# Antibody Fv designs against a molybdopterin synthase sulfur carrier subunit

The target was the molybdopterin synthase sulfur carrier subunit from Actinomycetes.

Target sequence: MTRVSDKVTIQVRYFAGARAAAGIQEENIALPAGATVADAARAVSERHGEKLSGVLTACSFLLDGIAVRSPATRLSDGTQLDVLPPFAGG

Starting Fv, numbered sequentially along each chain: VH: EVQLVQSGAEVKKPGASVKVSCKASGYNFAMSHIHWVRQAPGQGLEWIGGINVFVGLAHYRRKFQGRVTMTADTSTSTVYMELSSLRSEDTAVYYCARLAEFQQYFDYWGQGTLVTVSS VL: DVQVTQSPSSLSASVGDRVTITCRSSESLLDEEGYNLLSWYLHKPGKAPQLLIYEASNRASGVPDRFSGSGSGTDFTLTISSLQPEDFATYYCQQFRGWPTTFGQGTKVEIK

This is the structural model for those sequences.
């Protein structure tokens, strides 16, 4: 058994101001097995520059299109995490 | 009946630290975004930084980077702002404010905490 | 950083006057959906700031009809159509399009 088998890979999609701040629309991120939505948020914050970490103070998240209601929600391999800054018009 | 209630006034000497609390009630604190804004005497409003309570991530205005720390305690529904290496120009009223859900403006504010830095 | 600048810095007016305050941004405040991410706040000494206008032109809940906001892109206006004694305060615009979010320097409105 290798250490690689103990990871999950998720697709992160960035929307609106988060996309501009990250400089990319989407990416795959590998995290340790058992990682949570909070762990993913921390990973993308560390991975990208100061602009994204600032935007993240105002973001919410979808996991496979469904609003995340707990930061402790565990991630499954192949799941999609959407980073949503607030948007006007609400 | 969202409320943000802050800790009381503080008097500090230069070089000390201050930790201001902001206790939230009346809404789902665990999913909130709390920001801090100050007003020095005779000056306007100045944004200090904010914390995404949901994921525990904070970001600070560059001039405060290295001197400010924002943390949250979901068990007490409280956000803290600690400012270190205090100077006389840090004398101000410090406000916590909630980012409106799905919006980019502050809809509820704490009552303010006066921090006075004097020799 | 995105800068917002208010004009005038202060003004005196009588009850019943129409008051206009401007806010100019160094960069466009339009987001990707075409909304202007600019807000107006009222601040009185000893009280918390109060939201008046969000998204340039939307009145917050409980804010009297005499307050209105207008403008787009870089130029914005807060109008008080008929000034009341309780409108003595300092008014701030705030942009939330760029990071960090920033406030204008404030406009003090004094009742004559």
């Amino acid at each position: 058994m290798t250490r690689v088998s103990d990871k999950v890979t998720i697709q992160v999609r960035y929307f609106a101001g988060a996309r501009a701040a990250a400089g990319i629309q989407e990416e795959n991120i590998a995290l340790p097995a058992g990682a949570t939505v909070a762990d993913a948020a921390r990973a993308v914050s560390e991975r990208h520059g100061e602009k994204l970490s600032g935007v993240l103070t105002a973001c919410s998240f979808l996991l496979d299109g469904i609003a995340v209601r707990s930061p402790a929600t565990r991630l499954s391999d192949g799941t999609q995490l959407d980073v949503l800054p607030p948007f006007a018009g609400g | 009946e969202v409320q943000l209630v802050q800790s009381g006034a503080e008097v500090k000497k230069p070089g000390a630290s201050v930790k201001v609390s902001c206790k939230a009630s009346g809404y789902n604190f665990a999913m909130s975004h709390i920001h801090w804004v100050r007003q020095a005497p005779g000056q306007g409003l100045e944004w200090i930084g904010g914390i995404n309570v949901f994921v525990g991530l904070a970001h600070y205005r560059r001039k405060f980077q290295g001197r400010v720390t924002m943390t949250a305690d979901t068990s007490t529904s409280t956000v803290y702002m600690e400012l270190s290496s205090l100077r006389s120009e840090d004398t101000a009223v410090y406000y916590c404010a909630r980012l409106a859900e799905f919006q980019q403006y502050f809809d509820y504010w704490g009552q303010g905490t006066l921090v006075t830095v004097s020799s | 950083d995105v800068q917002v600048t208010q004009s005038p810095s202060s003004l005196s007016a009588s009850v019943g006057d129409r008051v206009t305050i401007t806010c100019r941004s160094s960069e466009s405040l339009l987001d990707e959906e075409g909304y202007n991410l600019l807000s107006w706040y009222l601040h009185k000494p000893g009280k918390a700031p109060q939201l008046l206008i969000y998204e340039a032109s939307n009145r917050a809940s409980g804010v009297p009809d005499r307050f209105s906001g207008s403008g787009s892109g870089t130029d914005f206006t807060l109008t008080i159509s008929s000034l009341q004694p309780e409108d003595f305060a300092t008014y701030y615009c705030q942009q939330f399009r760029g990071w960090p979010t920033t406030f204008g320097q404030g406009t003090k409105v004094e009742i004559k």

Every structure and outcome here reflects a computed view of the interface, and none was measured in a lab.

## CDR-H2 and CDR-H1

The first design carried VH V55W, replacing a valine that sat against target A38, A41 and F61. With this mutation in place, the Fv was predicted to bind far worse than the start. No reliable pose emerged, so there were no new contacts to inspect. Tryptophan's double ring was probably too large for the space between the target's helix and strand.

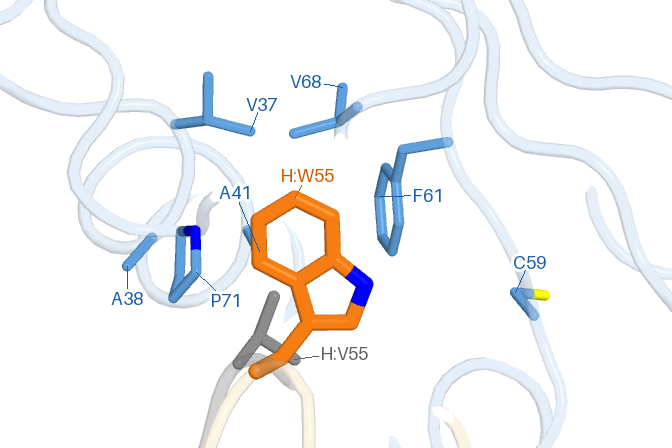
VH V55W near target A38, A41 and F61, with the old side chain in gray, the new one in orange and target residues in blue. Here and below, any dashes link polar atoms that lie close in one sampled model; the text goes by what most predictions agree on, which may be fewer bonds.

VH N52F replaced an asparagine that hydrogen-bonded to the backbone of target L56 and C59 and leaned on T57. For predicted binding, the mutation was very harmful. The complex could not be modelled with confidence, but a phenyl ring cannot make those bonds and may also have crowded the target backbone.

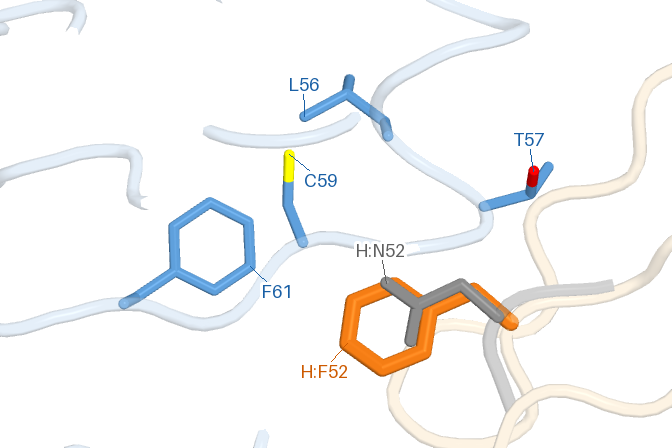
VH N52F beside target L56, T57, C59 and F61.

Next came VH H59I. The histidine lay against target E50, S53 and G54 and hydrogen-bonded to S53. The short version: expect far worse binding than the start. The Fv had no dependable placement, perhaps because a branched hydrocarbon suited this polar stretch of helix poorly.

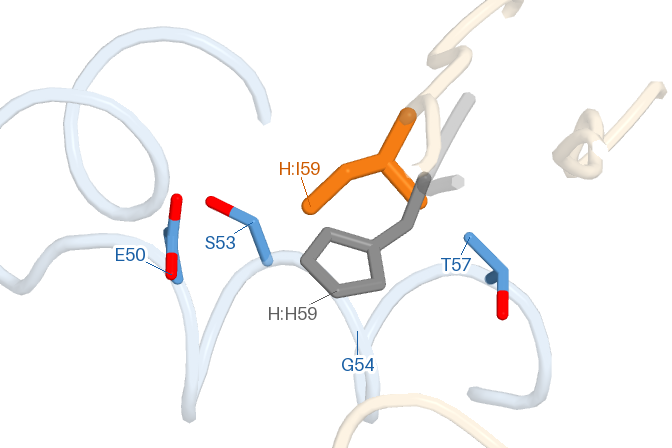
VH H59I with target E50, S53, G54 and T57.

VH M31E + H33L + N52L changed both loops together. VH M31 had touched target R69, while VH H33 contacted target T57 and A58 and bonded to the C59 backbone, as VH N52 did. Modelled binding by this variant fell far behind that of the start, which remained the best design so far. No trustworthy pose resulted. Leucine side chains cannot supply the hydrogen bonds, which is a plausible cause, but no single mutation could be blamed.

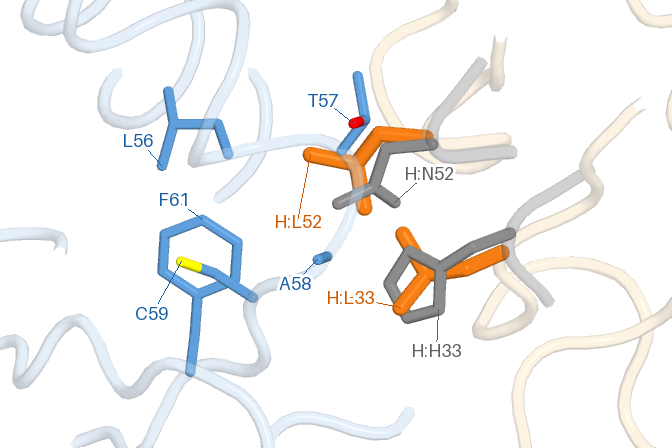
VH H33L + N52L near target L56, T57, A58 and C59.

## The light-chain loops

VL W99Y changed a CDR-L3 tryptophan that rested on target G54 and V55. With tyrosine there, the Fv was predicted to bind better, and this became the best design so far. The new ring kept those contacts and added a hydrogen bond to target T57. The likely advantage was an aromatic face to cover the helix, combined with a hydroxyl to reach nearby polar groups.

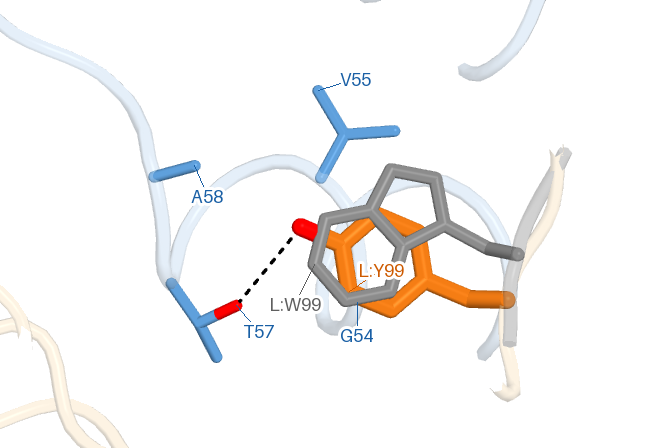
VL W99Y beside target G54, V55, T57 and A58.

On that background, VL E55L replaced a CDR-L2 glutamate that touched target A88 and hydrogen-bonded to the G89 backbone. For computed binding, the mutation was inconsequential, and it was not kept. Leucine held the A88 contact without the bond, suggesting that this link to the target's C-terminal tail was worth little.

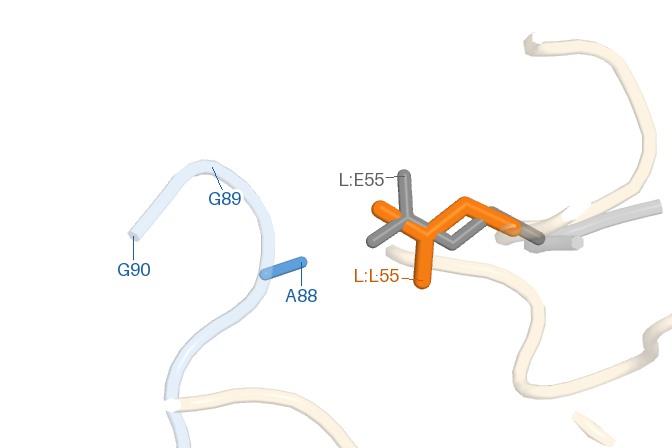
VL E55L near target A88, G89 and G90.

## Across the heavy-chain loops

VH V55Q returned to the valine facing target A38, A41 and F61. In short, the prediction was much weaker binding than the best design so far. The model settled on no convincing pose. Glutamine is longer than valine, and its amide may have lacked partners among these nonpolar side chains.

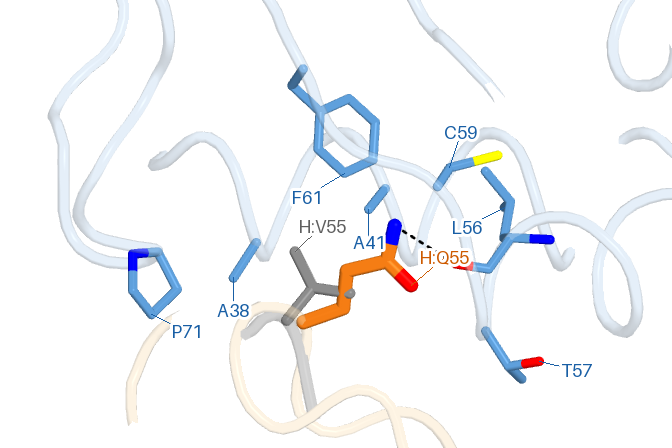
VH V55Q with target residues including A38, A41, F61 and P71.

The next design was VH H35T + L57F + Q103W. VH L57 had packed against target A41 and R42, whereas VH H35 only grazed target T57 and VH Q103 skimmed the tail from P86 to G90. Predicted binding trailed that of the best design so far by a wide margin. Without a reliable pose, crowding by the new rings was only a guess, and the mutations' effects could not be separated.

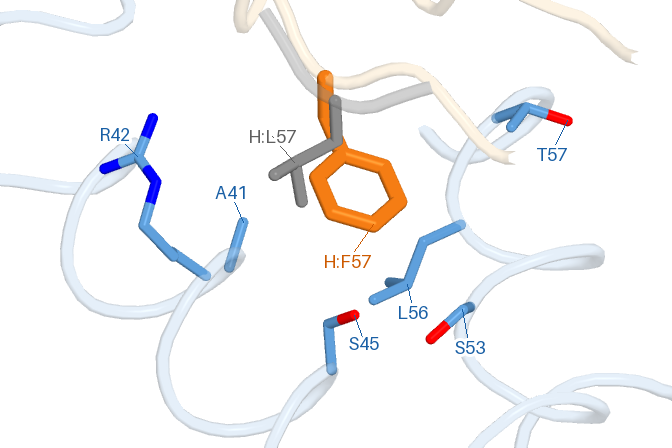
VH L57F near target A41, R42, S45 and L56.

VH Q103G removed the CDR-H3 side chain that loosely met target P86 through G90. With glycine in place, the Fv was expected to bind far better, and the mutation was carried forward alongside VL W99Y. Glycine only brushed target P86, while VH H35 gained a hydrogen bond to the target T57 backbone. VL Y35 lost its contact with target G89, and VL E55 lost both its packing on A88 and its bond to G89. A smaller, more flexible residue may have let the Fv settle against the helix at the expense of less useful tail contacts.

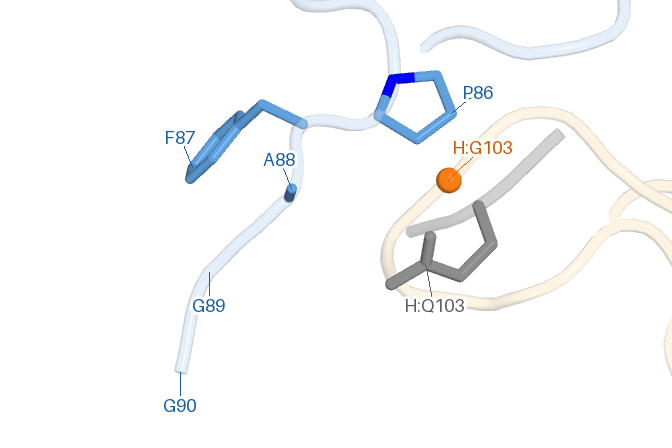
VH Q103G beside target P86 through G90.

VH H59F swapped the histidine on target E50, S53 and G54 for another flat ring. For modelled binding, this was harmful. Phenylalanine touched the same residues but made no hydrogen bond to S53, and the VH H35 bond to target T57 also disappeared. Set beside the isoleucine result, this suggested that a ring preserved the fit, while histidine's polarity added something more.

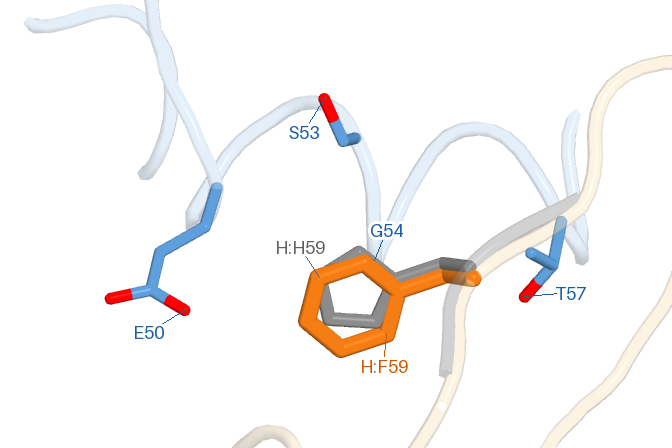
VH H59F with target E50, S53, G54 and T57.

VH N52I + V55Y + H59S altered the asparagine bonded to target L56 and C59, the valine on A38, A41 and F61, and the histidine bonded to S53. Computed binding fell short of that of the best design so far.

VH I52 lay against target L56 and T57 without the backbone bonds, VH Y55 extended valine's contacts to target V37 and P71, and VH S59 bonded to target S53. Some contacts appeared elsewhere, but VH F54 lost target F61, and VL Y99 lost a bond it had by then formed with the target G54 backbone. The extra packing apparently did not repay the losses. Still, the drop was milder than for several single mutations at these sites, and VH position 55 could evidently accommodate a ring in this combination.

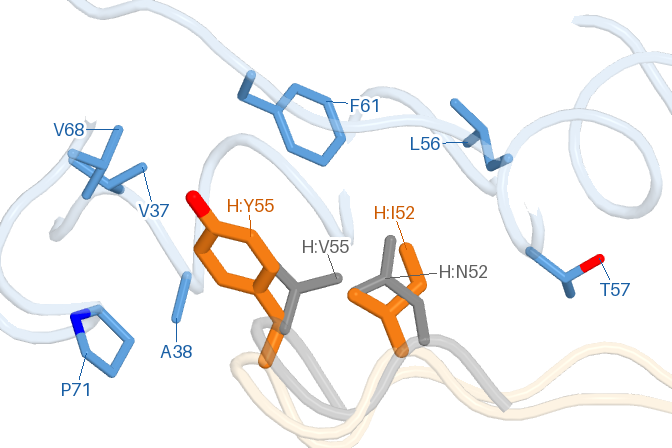
VH N52I + V55Y near target V37, A38, L56, T57, F61 and P71.

## CDR-H3 and the target's tail

VH F102G removed a phenylalanine that made only glancing contact with target P86 through G89. The short version: likely no change in predicted binding, so the mutation was not adopted. Glycine stayed loosely associated with the tail, now including G90. The ring seemed to contribute little.

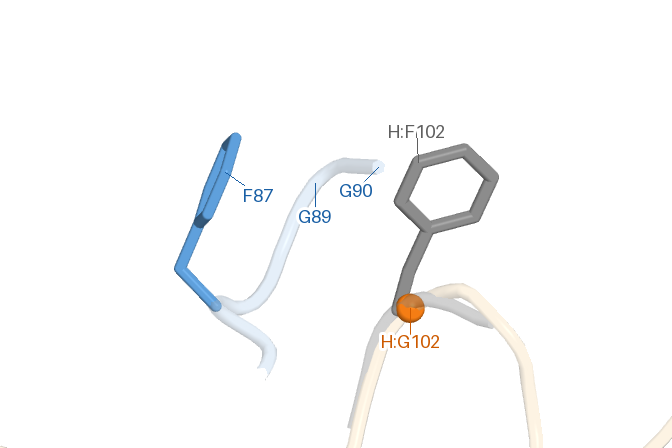
VH F102G beside target F87, G89 and G90.

Another design combined VH F102G + VH Q104L + VL E55D. VH Q104 had rested on target P86, while VH F102 skimmed the tail and VL E55 now only grazed target A88. With these mutations, the Fv was predicted to bind better, and all three were carried forward. VH L104 kept the P86 contact, and VH G102 and VL D55 touched the tail only lightly. Leucine against proline's nonpolar ring is a reasonable explanation, but VH Q104L was never tested alone, so the gain belonged to the combination.

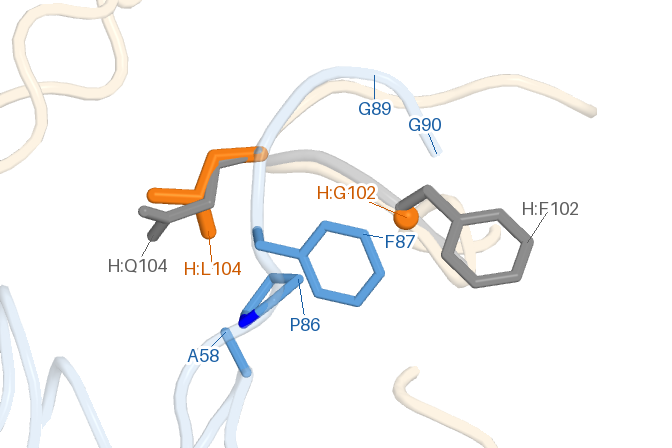
VH F102G + Q104L with target A58, P86, F87, G89 and G90.

## The CDR-H2 face and surrounding loops

VH F54N replaced a phenylalanine nestled against target F61 and the loop from V68 to P71. For predicted binding, the mutation was detrimental. Asparagine hydrogen-bonded to the backbone of target F61 and V68 but packed only against V68. The contacts of VH V55 and L57 shifted, and VH H35 lost its bond to target T57. The new polar bonds probably could not make up for the ring's broad coverage.

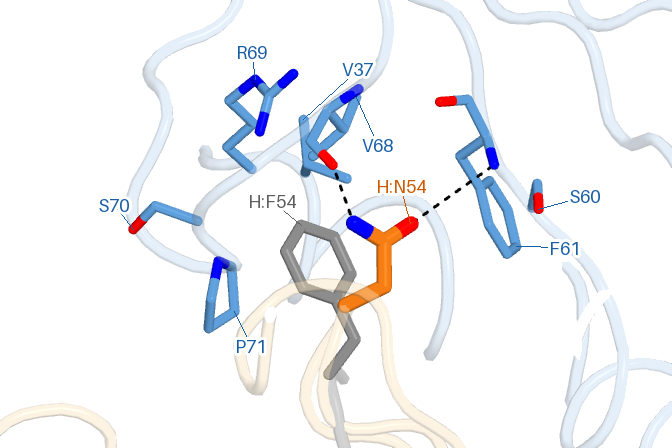
VH F54N near target F61, V68, R69, S70 and P71.

VH I51L changed an isoleucine that scarcely reached target T57. Modelled binding resembled that of the best design so far, which stayed as it was. Leucine made equally faint contact, as might be expected of a conservative swap with so little exposure to the target.

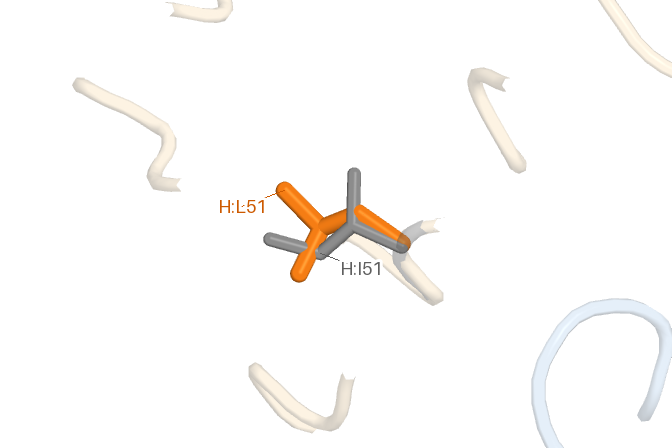
VH I51L, with no target residue close enough to be drawn.

VH F54W + VH L57K + VL Y99S involved the ring on target F61 and V68 through P71, the leucine on target A41 and R42, and the tyrosine on target G54 and V55. With this set in place, the Fv was expected to bind far worse. No credible pose was obtained. Extra bulk, a positive charge near target R42 and the loss of the light-chain ring were all possible causes, and this design could not distinguish them.

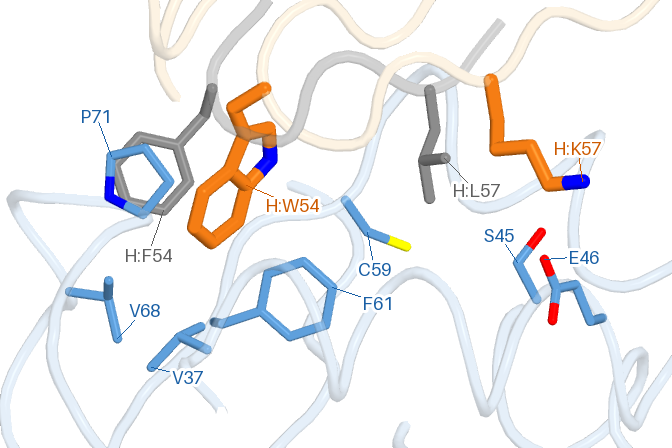
VH F54W + L57K with target residues including V37, S45, F61, V68 and P71.

VH G102M put a side chain back where glycine lightly touched target P86 through G89. In brief, predicted binding was about the same, and glycine was retained. Methionine merely brushed P86 through G90. Together with the earlier removal of phenylalanine, this pointed to a tolerant position.

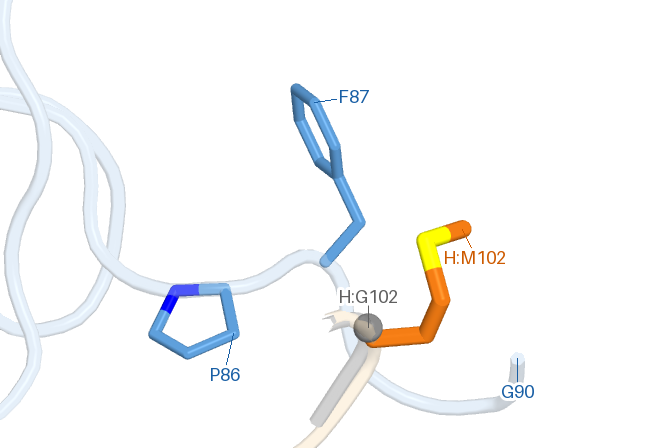
VH G102M beside target P86, F87 and G90.

VH L57S shortened the leucine lying against target A41 and R42. Computed binding by this variant lagged far behind that of the best design so far. Serine lost those contacts and only grazed target L56, although VH M31 regained contact with target R69. Leucine's nonpolar reach was probably needed to cover this helix.

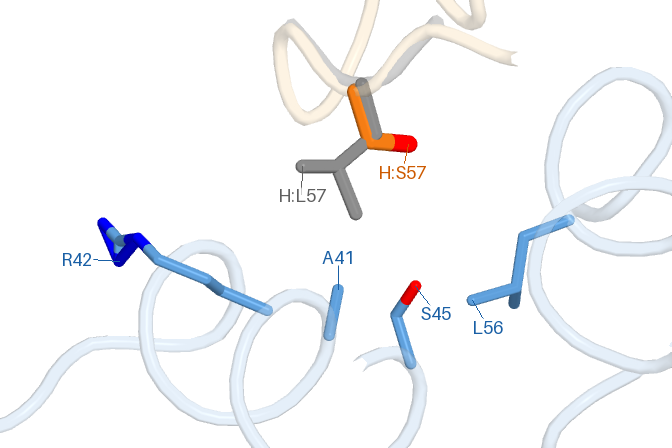
VH L57S near target A41, R42, S45 and L56.

## The whole interface

The best design overall carried VH F102G + Q103G + Q104L and VL E55D + W99Y. It was predicted to bind far better than the start, with a confidently modelled interface.

Its sequence: VH: EVQLVQSGAEVKKPGASVKVSCKASGYNFAMSHIHWVRQAPGQGLEWIGGINVFVGLAHYRRKFQGRVTMTADTSTSTVYMELSSLRSEDTAVYYCARLAEGGLYFDYWGQGTLVTVSS VL: DVQVTQSPSSLSASVGDRVTITCRSSESLLDEEGYNLLSWYLHKPGKAPQLLIYDASNRASGVPDRFSGSGSGTDFTLTISSLQPEDFATYYCQQFRGYPTTFGQGTKVEIK

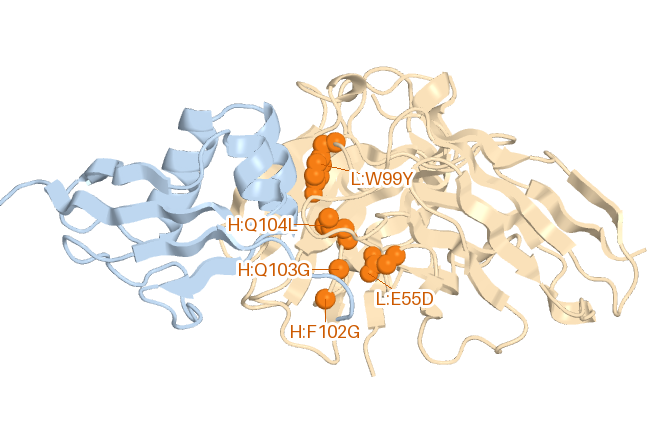
The whole final complex, with the target in pale blue, the Fv in pale orange and side chains that differ from the start as orange spheres.

The predictions favored an interface carried by CDR-H2 with its starting residues intact. That meant phenylalanine at VH 54 over target F61 and V68 through P71, compact valine at VH 55 against target A38, A41 and F61, and leucine at VH 57 on target A41 and R42. Beside this nonpolar patch, they favored hydrogen-bonding side chains: VH H33, H35 and N52 for the target backbone at L56, T57 and C59, and VH H59 for target S53. VH R62 also formed a salt bridge with target E50, though its value was never tested.

Elsewhere, the predictions preferred tyrosine at VL 99 over target G54 and V55, and glycine at VH 103. Leucine at VH 104, on target P86, was favored as part of a combination. Single mutations at VH 51, VH 102 and VL 55 made little difference.

The choices they disfavored were tryptophan or glutamine at VH 55, small polar residues at VH 54 or 57, and nonpolar replacements at VH 52 or 59. On the whole, they rewarded a close fit to the target's helices and the F61 region more than contacts with the end of its tail.